Mutating an antibody Fv against an ArfGAP from Tieghemiomyces parasiticus

The target is an ADP-ribosylation factor GTPase-activating protein, possibly a single domain of it: MEVVGRLQALLREPSNSTCADCDESGPRWASVNLGIFICLRCSGIHRSLGTHLSQVRSVDLDRWEEVHVDTMQRVGNERARVYWSRTGRHLLAANPHDDR

The starting antibody has these variable domains: VH: QVQLVQSGAEVKKPGSSVKVSCKASGGSSNFAGLGWVRQAPGQGLEWVGSVAHLTGKLNYARKFQGRVTITADKSSNIAYMELTSLRFEDTAVYYCARVERYEYDPNSNYRYYGLDVWGQGTTVTVSS VL: QSALTQPPSASGSPGQSVTISCTGTYNILRYYNYVSWYQQHAGKVPKLMIFEASKRASGVPDRFSGSKSGNTASLTVSGLQAEDEADYYCSSLFDSRTRYVFGGGTKLTVL

Backbone model:
């Protein structure tokens, strides 16, 4: 199984089982340029930032290209979190779900 | 152009089951999924559940979890919604509806998904 | 209790504008625009009018407009006409599982 099967296998990895930005369990959205799996709320915040920063896809509702899955495989939530902890460069600062 | 044609009206007894079919014809393979919505007499729209087209992911409203099963026969383009342990309050019109995705720009985000094509509805009456 | 709250009714005279609100419980609409509006005439199937909070579906007159501010989405019908008399429902995705919820509906009466 091509793109869909590869994507589902990546979602079974433990590091991808929580939102990269907020740790909410069971993310079903992604930023395909940043290579991270994210929750519904963070997907909305990412969409508000513009496509030059984040290109959002739903795992279930959108079509996926092989290049998108290649990027998710190369990065993933574990490597993204390690990068952010080392550099302090996180796209969504501090509290992504803070509504105050 | 996509059309959704549903099976005919049904009269059922309490405690029994009903299986409503929805056949899609025409249209693009670019749709996102198929949703099921019901409407009891004089009442509003109520989401029952859906199936994602590409991944087969099922999502059910909490109210129906344990009583509803959504399936699809990909060889015939027919989807089904089965509701078991029927009660009088399950009397309603049951709709299938296409979940559409809108591609705004090939290099940008997909746009959000509405229920853009609706079946004609299937009246299910639960009476003794 | 629906997670989306609409007024049960609204009314206006021909030519006026009417706005129908849709407010999320627990701020469910605050962070995203996955909101749609449906029109349903008596005895008819629902029709998609607005998707992504503000985009008109194909064939929908431009006197129908949608917006969202914070946790409240709004449908405005300007230049009200007799055929606009119908029930109007908002809907949204909610939670990470791409599930839907509908508002309770608003009966729009044209006076």
């Amino acid at each position: 199984m091509e793109v869909v099967g590869r994507l589902q296998a990546l979602l079974r990895e433990p590091s991808n089982s929580t939102c990269a930005d907020c740790d909410e369990s069971g993310p079903r959205w992604a930023s395909v340029n940043l290579g991270i799996f994210i929750c519904l709320r963070c997907s909305g915040i990412h969409r508000s930032l513009g496509t030059h920063l984040s290109q959002v896809r739903s795992v279930d509702l959108d079509r996926w290209e092989e290049v998108h899955v290649d990027t998710m495989q190369r990065v993933g939530n574990e490597r993204a979190r390690v990068y952010w902890s080392r550099t302090g460069r996180h796209l969504l600062a501090a509290n992504p779900h803070d509504d105050r | 152009q996509v059309q959704l044609v549903q099976s005919g009206a049904e009269v059922k007894k309490p405690g029994s089951s009903v299986k409503v079919s929805c056949k899609a014809s025409g249209g693009s393979s670019n749709f996102a999924g198929l949703g099921w919505v019901r409407q009891a007499p004089g009442q509003g729209l109520e989401w029952v559940g859906s199936v994602a087209h590409l991944t087969g992911k099922l999502n059910y409203a909490r109210k129906f979890q344990g009583r509803v099963t959504i399936t699809a026969d990909k060889s015939s383009n027919i989807a089904y919604m089965e509701l078991t342990s029927l009660r009088f309050e399950d009397t309603a019109v049951y709709y299938c509806a296409r979940v559409e995705r809108y591609e705004y720009d090939p290099n940008s985000n997909y746009r959000y998904y509405g229920l853009d094509v609706w079946g004609q509805g299937t009246t299910v009456t639960v009476s003794s | 209790q629906s997670a989306l709250t609409q007024p049960p009714s609204a009314s206006g005279s021909p030519g006026q504008s009417v706005t129908i609100s849709c407010t999320g419980t627990y701020n469910i609409l605050r962070y995203y625009n996955y909101v749609s509006w449906y029109q349903q005439h008596a005895g008819k199937v629902p029709k998609l009018m607005i998707f992504e909070a503000s985009k008109r579906a194909s064939g929908v007159p431009d006197r129908f407009s949608g917006s969202k501010s914070g946790n409240t989405a709004s449908l405005t019908v300007s230049g009200l006409q007799a055929e606009d008399e119908a029930d109007y429902y908002c809907s949204s995705l909610f939670d990470s599982r791409t599930r839907y919820v509908f508002g309770g509906g608003t009966k729009l009466t044209v006076l």

Antibody residues carry HC for the heavy chain or LC for the light, and unprefixed residues belong to the target. Numbering runs sequentially along each chain rather than by an antibody scheme. Every structure and effect here is computed, and no binding has been measured.

The site has two adjoining parts. A helix running through Leu40, Arg41, Ser43, Ile45 and Arg47 faces mainly the light chain, while a loop carrying Asp60, Leu61, Asp62 and Arg63 faces mainly the heavy chain. Trp29, on a strand, is reached by the light chain too.

In the first step, HC Asn30Asp + LC Ser96Asp is favored by the calculation. HC Asn30 only brushes Arg63, whereas the aspartate forms a salt bridge with it. LC Ser96, in CDR-L3, hovers near the stretch from Glu24 to Trp29, while LC Asp96 settles against Arg28, Cys39 and Leu40 and hydrogen bonds to the backbone of Arg28 and Leu40. A carboxylate suits both an arginine and exposed backbone amides, so either mutation could be responsible. Both enter the working design, the best so far, on which the next mutations are made.

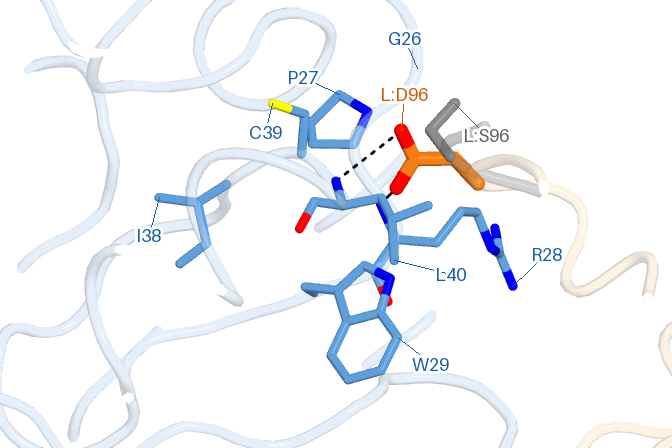
LC Ser96Asp beside Arg28, Cys39 and Leu40, with the old side chain gray, the new one orange and target residues blue. These views use one predicted model apiece and draw its polar contacts as dashes; the text follows the consensus of the predictions, so the two can differ.

LC Asp95Asn + LC Tyr100Leu comes next and is predicted to be very damaging. The model can no longer place the antibody reliably. The original residues merely graze Leu40 and Leu61, respectively, so direct contacts do not explain the result. They may help shape CDR-L3, but that is a guess. The pair is dropped.

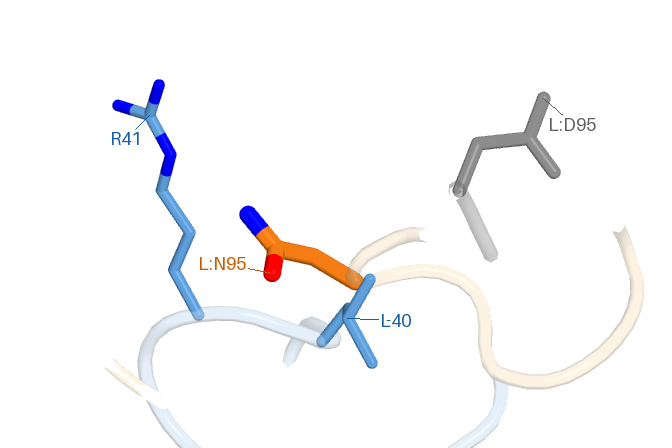
LC Asp95Asn near Leu40 and Arg41, overlaid on the earlier pose.

LC Tyr32Val + LC Leu93Glu is inferior by the score. The valine trades the tyrosine's contact with Leu40 for Arg41 and Gly44, and the glutamate reaches Leu40 but gives up the leucine's hold on Trp29 and Leu61. LC Tyr31 also loses Arg41. Putting a charge where a leucine covered nonpolar surface is a plausible cost, though its share is unknown. Neither mutation is kept.

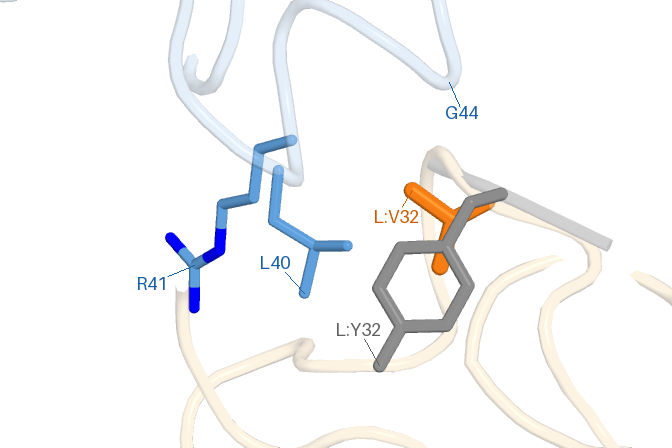
LC Tyr32Val with Leu40, Arg41 and Gly44.

HC Tyr110Ser + LC Ile28Gln is predicted to be advantageous. HC Tyr110 lies against Arg57, Asp62 and Arg63 in the starting model, but in the working design it only skims Arg47, as does the serine. LC Gln28 comes just within reach of Arg41, where the isoleucine had no consistent partner. These contacts offer little explanation, although replacing bulky, little-used side chains with polar ones may help. Both are carried forward.

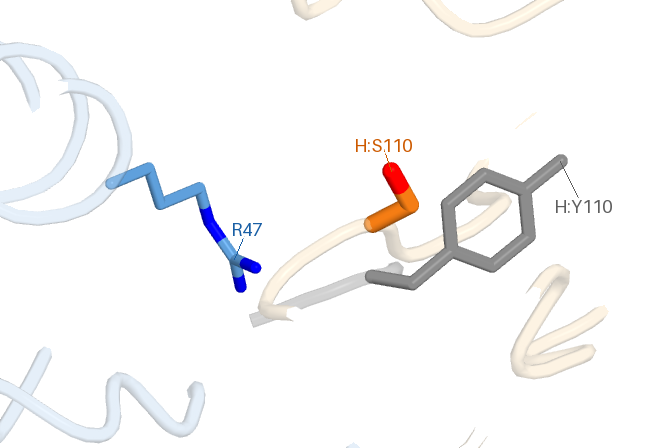
HC Tyr110Ser next to Arg47.

The calculation strongly disfavors HC Leu54Phe + HC Thr55Arg + HC Arg101Tyr + LC Tyr34Asp. No dependable docking emerges. HC Leu54 was peripheral, but HC Thr55 hydrogen bonded to Asp60 and HC Arg101 lay against Asp62. LC Tyr34 rested on Trp29, Leu40 and Arg47 while hydrogen bonding to Ser43 and Arg47. With both parts of the site disturbed, no single culprit can be named, and the set is discarded.

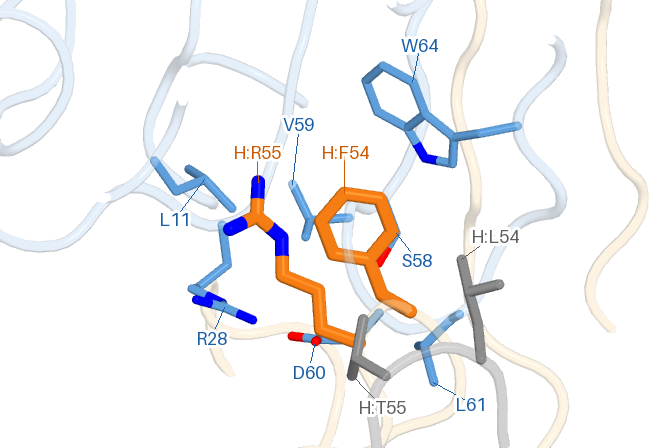
HC Thr55Arg and HC Leu54Phe near Val59, Asp60 and Leu61, overlaid on the earlier pose.

HC Leu54Val + HC Thr55Arg + HC Asn107Thr + LC Asp96Leu is predicted to destabilize the complex severely. Again the placement is uncertain. HC Leu54 and HC Asn107 made only glancing contacts, but a leucine side chain cannot reproduce the hydrogen bonds from LC Asp96 to the target's backbone. Arginine at HC 55 might seem a natural partner for Asp60, yet both variants containing it fare badly, perhaps because it is too long for the space. The working design stands.

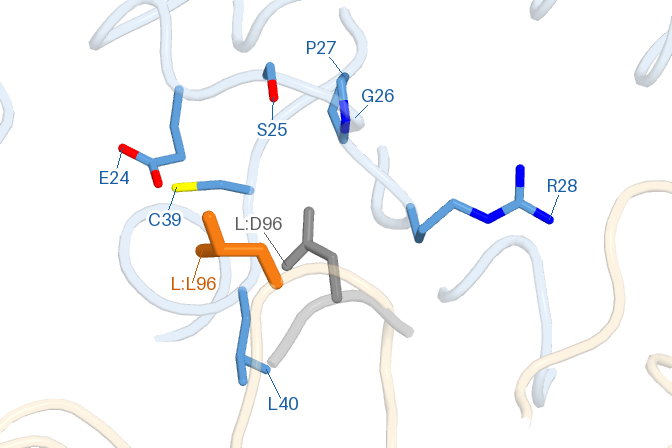
LC Asp96Leu among Pro27, Arg28, Cys39 and Leu40.

HC Val99Pro + HC Arg111Lys + LC Tyr31Ala + LC Asp95Glu is far inferior by the score. This variant also lacks a trustworthy pose. Alanine removes the ring that LC Tyr31 laid against Arg41, Ile45 and His97, and a proline at the base of CDR-H3, near Leu61, could distort that loop. The other mutations preserve charge, at HC 111 beside Arg47 and at LC 95 beside Leu40, but cannot be assumed harmless. None is retained.

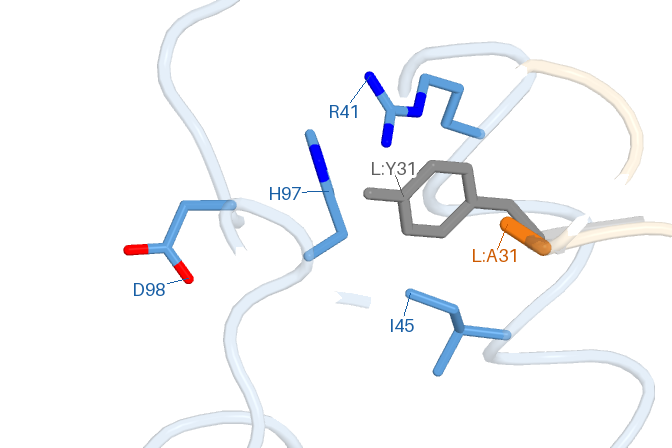
LC Tyr31Ala with Arg41, Ile45 and His97.

HC Thr55Asn + LC Tyr34Gln is disfavored by the calculation. The asparagine preserves the hydrogen bond to Asp60. The glutamine, however, makes only faint contact with Trp29 and Arg47, losing the tyrosine's packing and its hydrogen bonds to Ser43 and Arg47. That makes LC 34 the likelier cause: a flexible amide is a poor substitute for a broad ring tipped with a hydroxyl. Both are set aside.

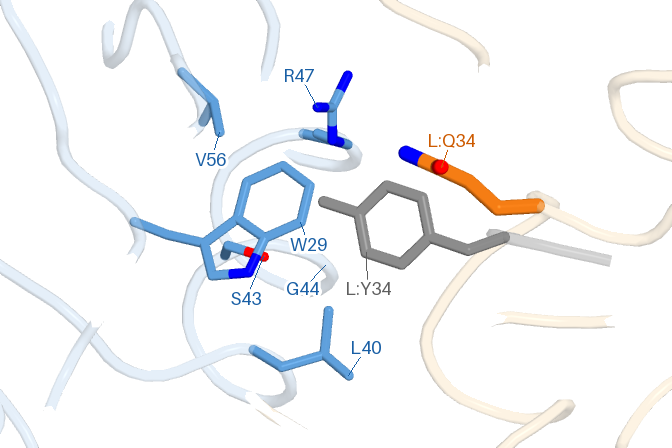
LC Tyr34Gln among Trp29, Leu40, Ser43 and Arg47.

On its own, HC Lys57Leu is predicted to stabilize the complex. The lysine, in CDR-H2, touches Asp60 but holds its positive charge close to Arg28. Leucine keeps the Asp60 contact and rests against Arg28 as well, and neighboring HC Thr55 now nestles against Asp60. The gain belongs to this mutation, probably because it replaces repulsion with packing. It joins the working design.

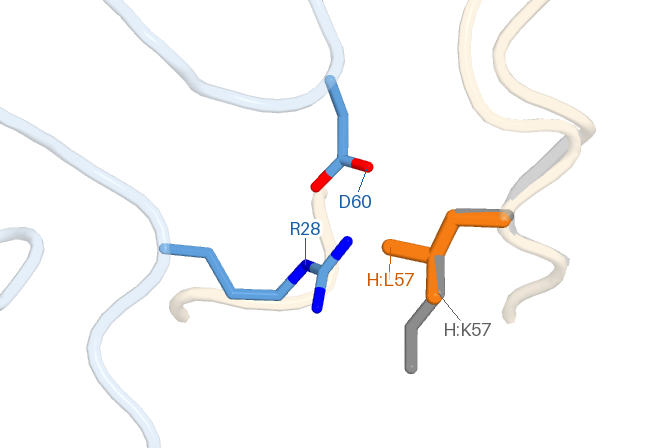
HC Lys57Leu with Arg28 and Asp60.

HC Arg101Asn + HC Tyr113Arg + LC Gln28Thr + LC Asp95Gly is predicted to be highly damaging. HC 101 lets go of Asp62 and Arg63, and HC 113 loses both its packing on Trp29, Leu61 and Asp62 and its hydrogen bonds to Arg47 and Asp62. HC Tyr112 takes over some of that surface, but CDR-H2 slips off Asp60. The light-chain positions have little contact before or after, so the CDR-H3 losses look the more important. The set is rejected.

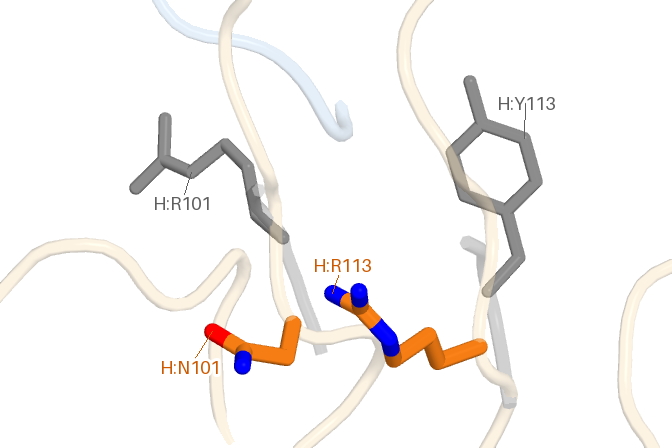
HC Tyr113Arg and HC Arg101Asn, with the old binder overlaid on the new pose and no target residue near enough to draw.

HC Ala32Pro is predicted to be tolerated, with essentially no change. Proline sits against Leu61 as alanine does, suggesting that either compact nonpolar residue will serve. The alanine stays.

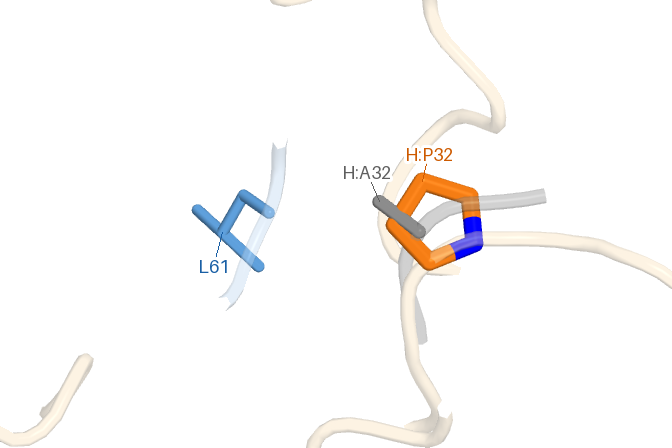
HC Ala32Pro beside Leu61.

The calculation heavily disfavors HC Ser110Ile + LC Tyr31Ala + LC Tyr34Leu + LC Leu93Phe. LC Ala31 retains Arg41 but loses Ile45 and His97, including the main-chain hydrogen bond with Ile45. LC Leu34 holds Trp29 alone, with no hydroxyl for Ser43 or Arg47. LC Phe93 keeps Trp29 and exchanges Leu40 for Leu61, while HC Ile110 drifts clear of Arg47. Stripping the CDR-L1 rings from the helix is the most plausible cause. Nothing is carried forward.

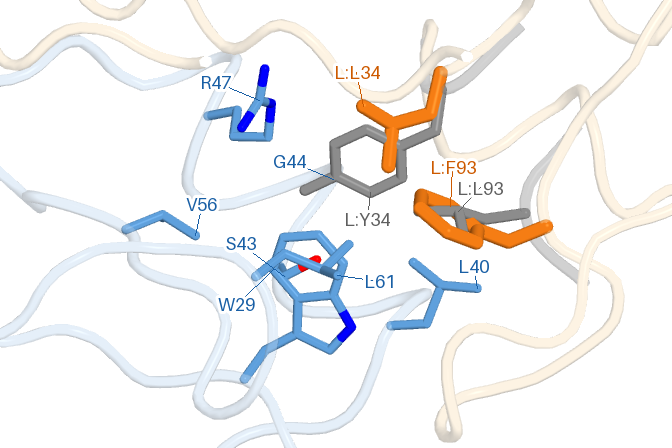
LC Tyr34Leu and LC Leu93Phe around Trp29, Leu40, Arg47 and Leu61.

LC Tyr32Leu + LC Asp95Pro is predicted to destabilize the complex markedly. The leucine keeps Leu40 but loses Arg41, and LC Tyr31 forfeits its main-chain bond with Ile45. The proline grazes Leu40 just as the aspartate did. Every variant so far that alters LC Asp95 does very poorly, hinting at a structural role, although it never changes alone. The working design is unchanged.

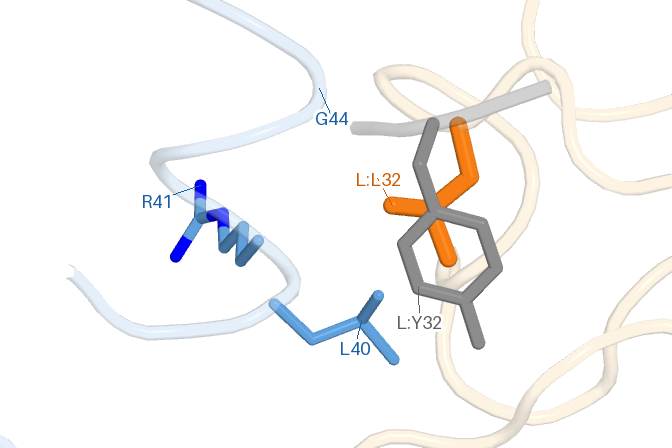
LC Tyr32Leu with Leu40, Arg41 and Gly44.

HC Asp30Gln + HC Val99Ile + HC Tyr104Arg + LC Tyr34Glu is much inferior by the score. LC Glu34 does form a salt bridge with Arg47, but gives up Trp29, Leu40 and Ser43. HC 30 loses its salt bridge with Arg63, and HC 104 leaves Arg57, which would be expected to repel another arginine. HC Ile99, like the valine, scarcely reaches Leu61, and HC Tyr113 loses much of its grip. The new ion pair apparently cannot repay all this, and the mutations are dropped.

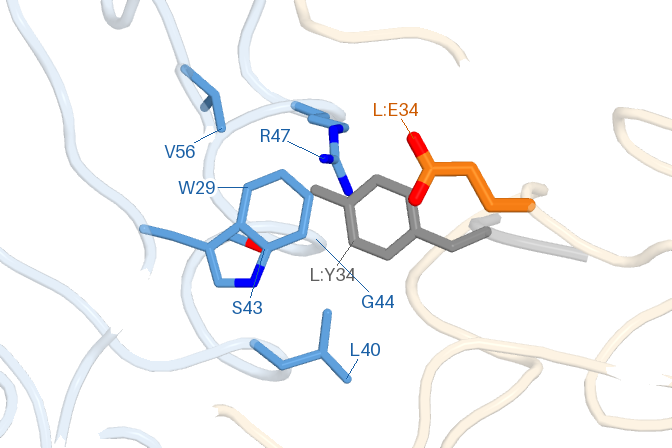
LC Tyr34Glu among Trp29, Leu40, Ser43 and Arg47.

HC Phe31Trp + HC Gly33Leu + HC Val99Leu + LC Tyr31Phe is favored by the calculation. Both new leucines press against Leu61, which the glycine missed and the valine only brushed. LC Phe31 loses the hydrogen bond to the His97 backbone, but keeps the ring contacts and the main-chain bond with Ile45, and adds Arg100. HC 31 has no lasting target contact as either residue. Fuller burial of Leu61 is an attractive explanation, though no mutation is tested alone. All four are kept.

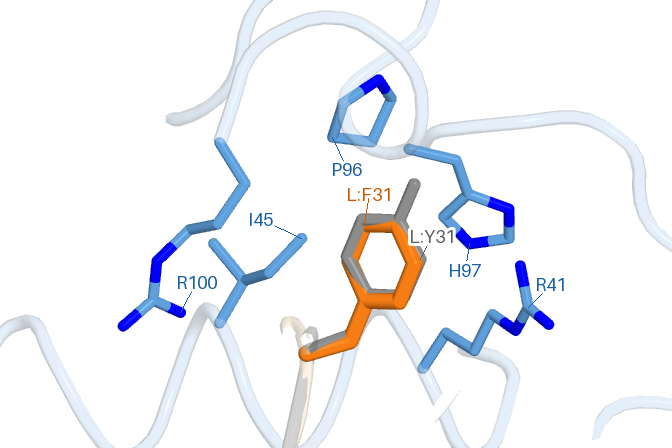
LC Tyr31Phe against Arg41, Ile45, His97 and Arg100.

This gives the best design of the run, far superior to the start by the score and with a confidently modelled interface: VH: QVQLVQSGAEVKKPGSSVKVSCKASGGSSDWALLGWVRQAPGQGLEWVGSVAHLTGLLNYARKFQGRVTITADKSSNIAYMELTSLRFEDTAVYYCARLERYEYDPNSNSRYYGLDVWGQGTTVTVSS VL: QSALTQPPSASGSPGQSVTISCTGTYNQLRFYNYVSWYQQHAGKVPKLMIFEASKRASGVPDRFSGSKSGNTASLTVSGLQAEDEADYYCSSLFDDRTRYVFGGGTKLTVL

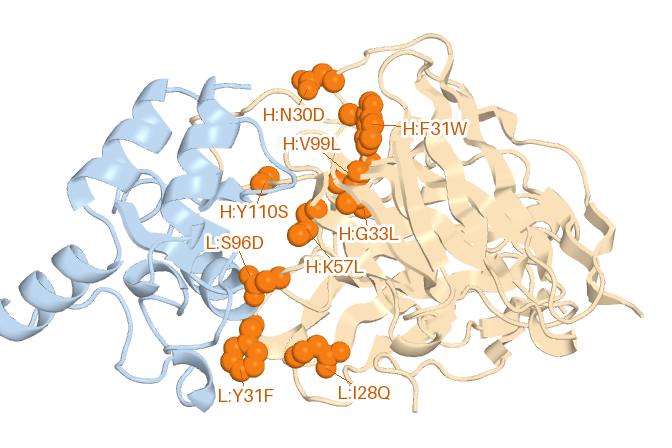
The final complex, with the target pale blue, the binder pale orange and side chains that differ from the start as orange spheres.

The predictions favor a nonpolar enclosure for Leu61, built from HC Ala32, HC Leu33, HC Leu99, HC Tyr113 and LC Leu93. Along the helix they favor aromatic rings: phenylalanine or tyrosine at LC 31, and tyrosine at LC 32 and LC 34, the latter spanning Trp29, Leu40 and Arg47 with its hydroxyl on Ser43. The preferred polar partners are HC Asp30 for Arg63, LC Asp96 for the backbone of Arg28 and Leu40, a short hydrogen-bonding residue at HC 55 for Asp60, and HC Arg101 and HC Tyr113 for the loop around Asp62.

The clearest single lesson is that leucine is predicted to suit HC 57, beside Arg28, better than lysine. The cautions rest on combined mutations and are less certain: avoid shrinking the CDR-L1 rings or trading them for charge, putting arginine at HC 55 or HC 113, and disturbing LC Asp95, however little of the target it touches.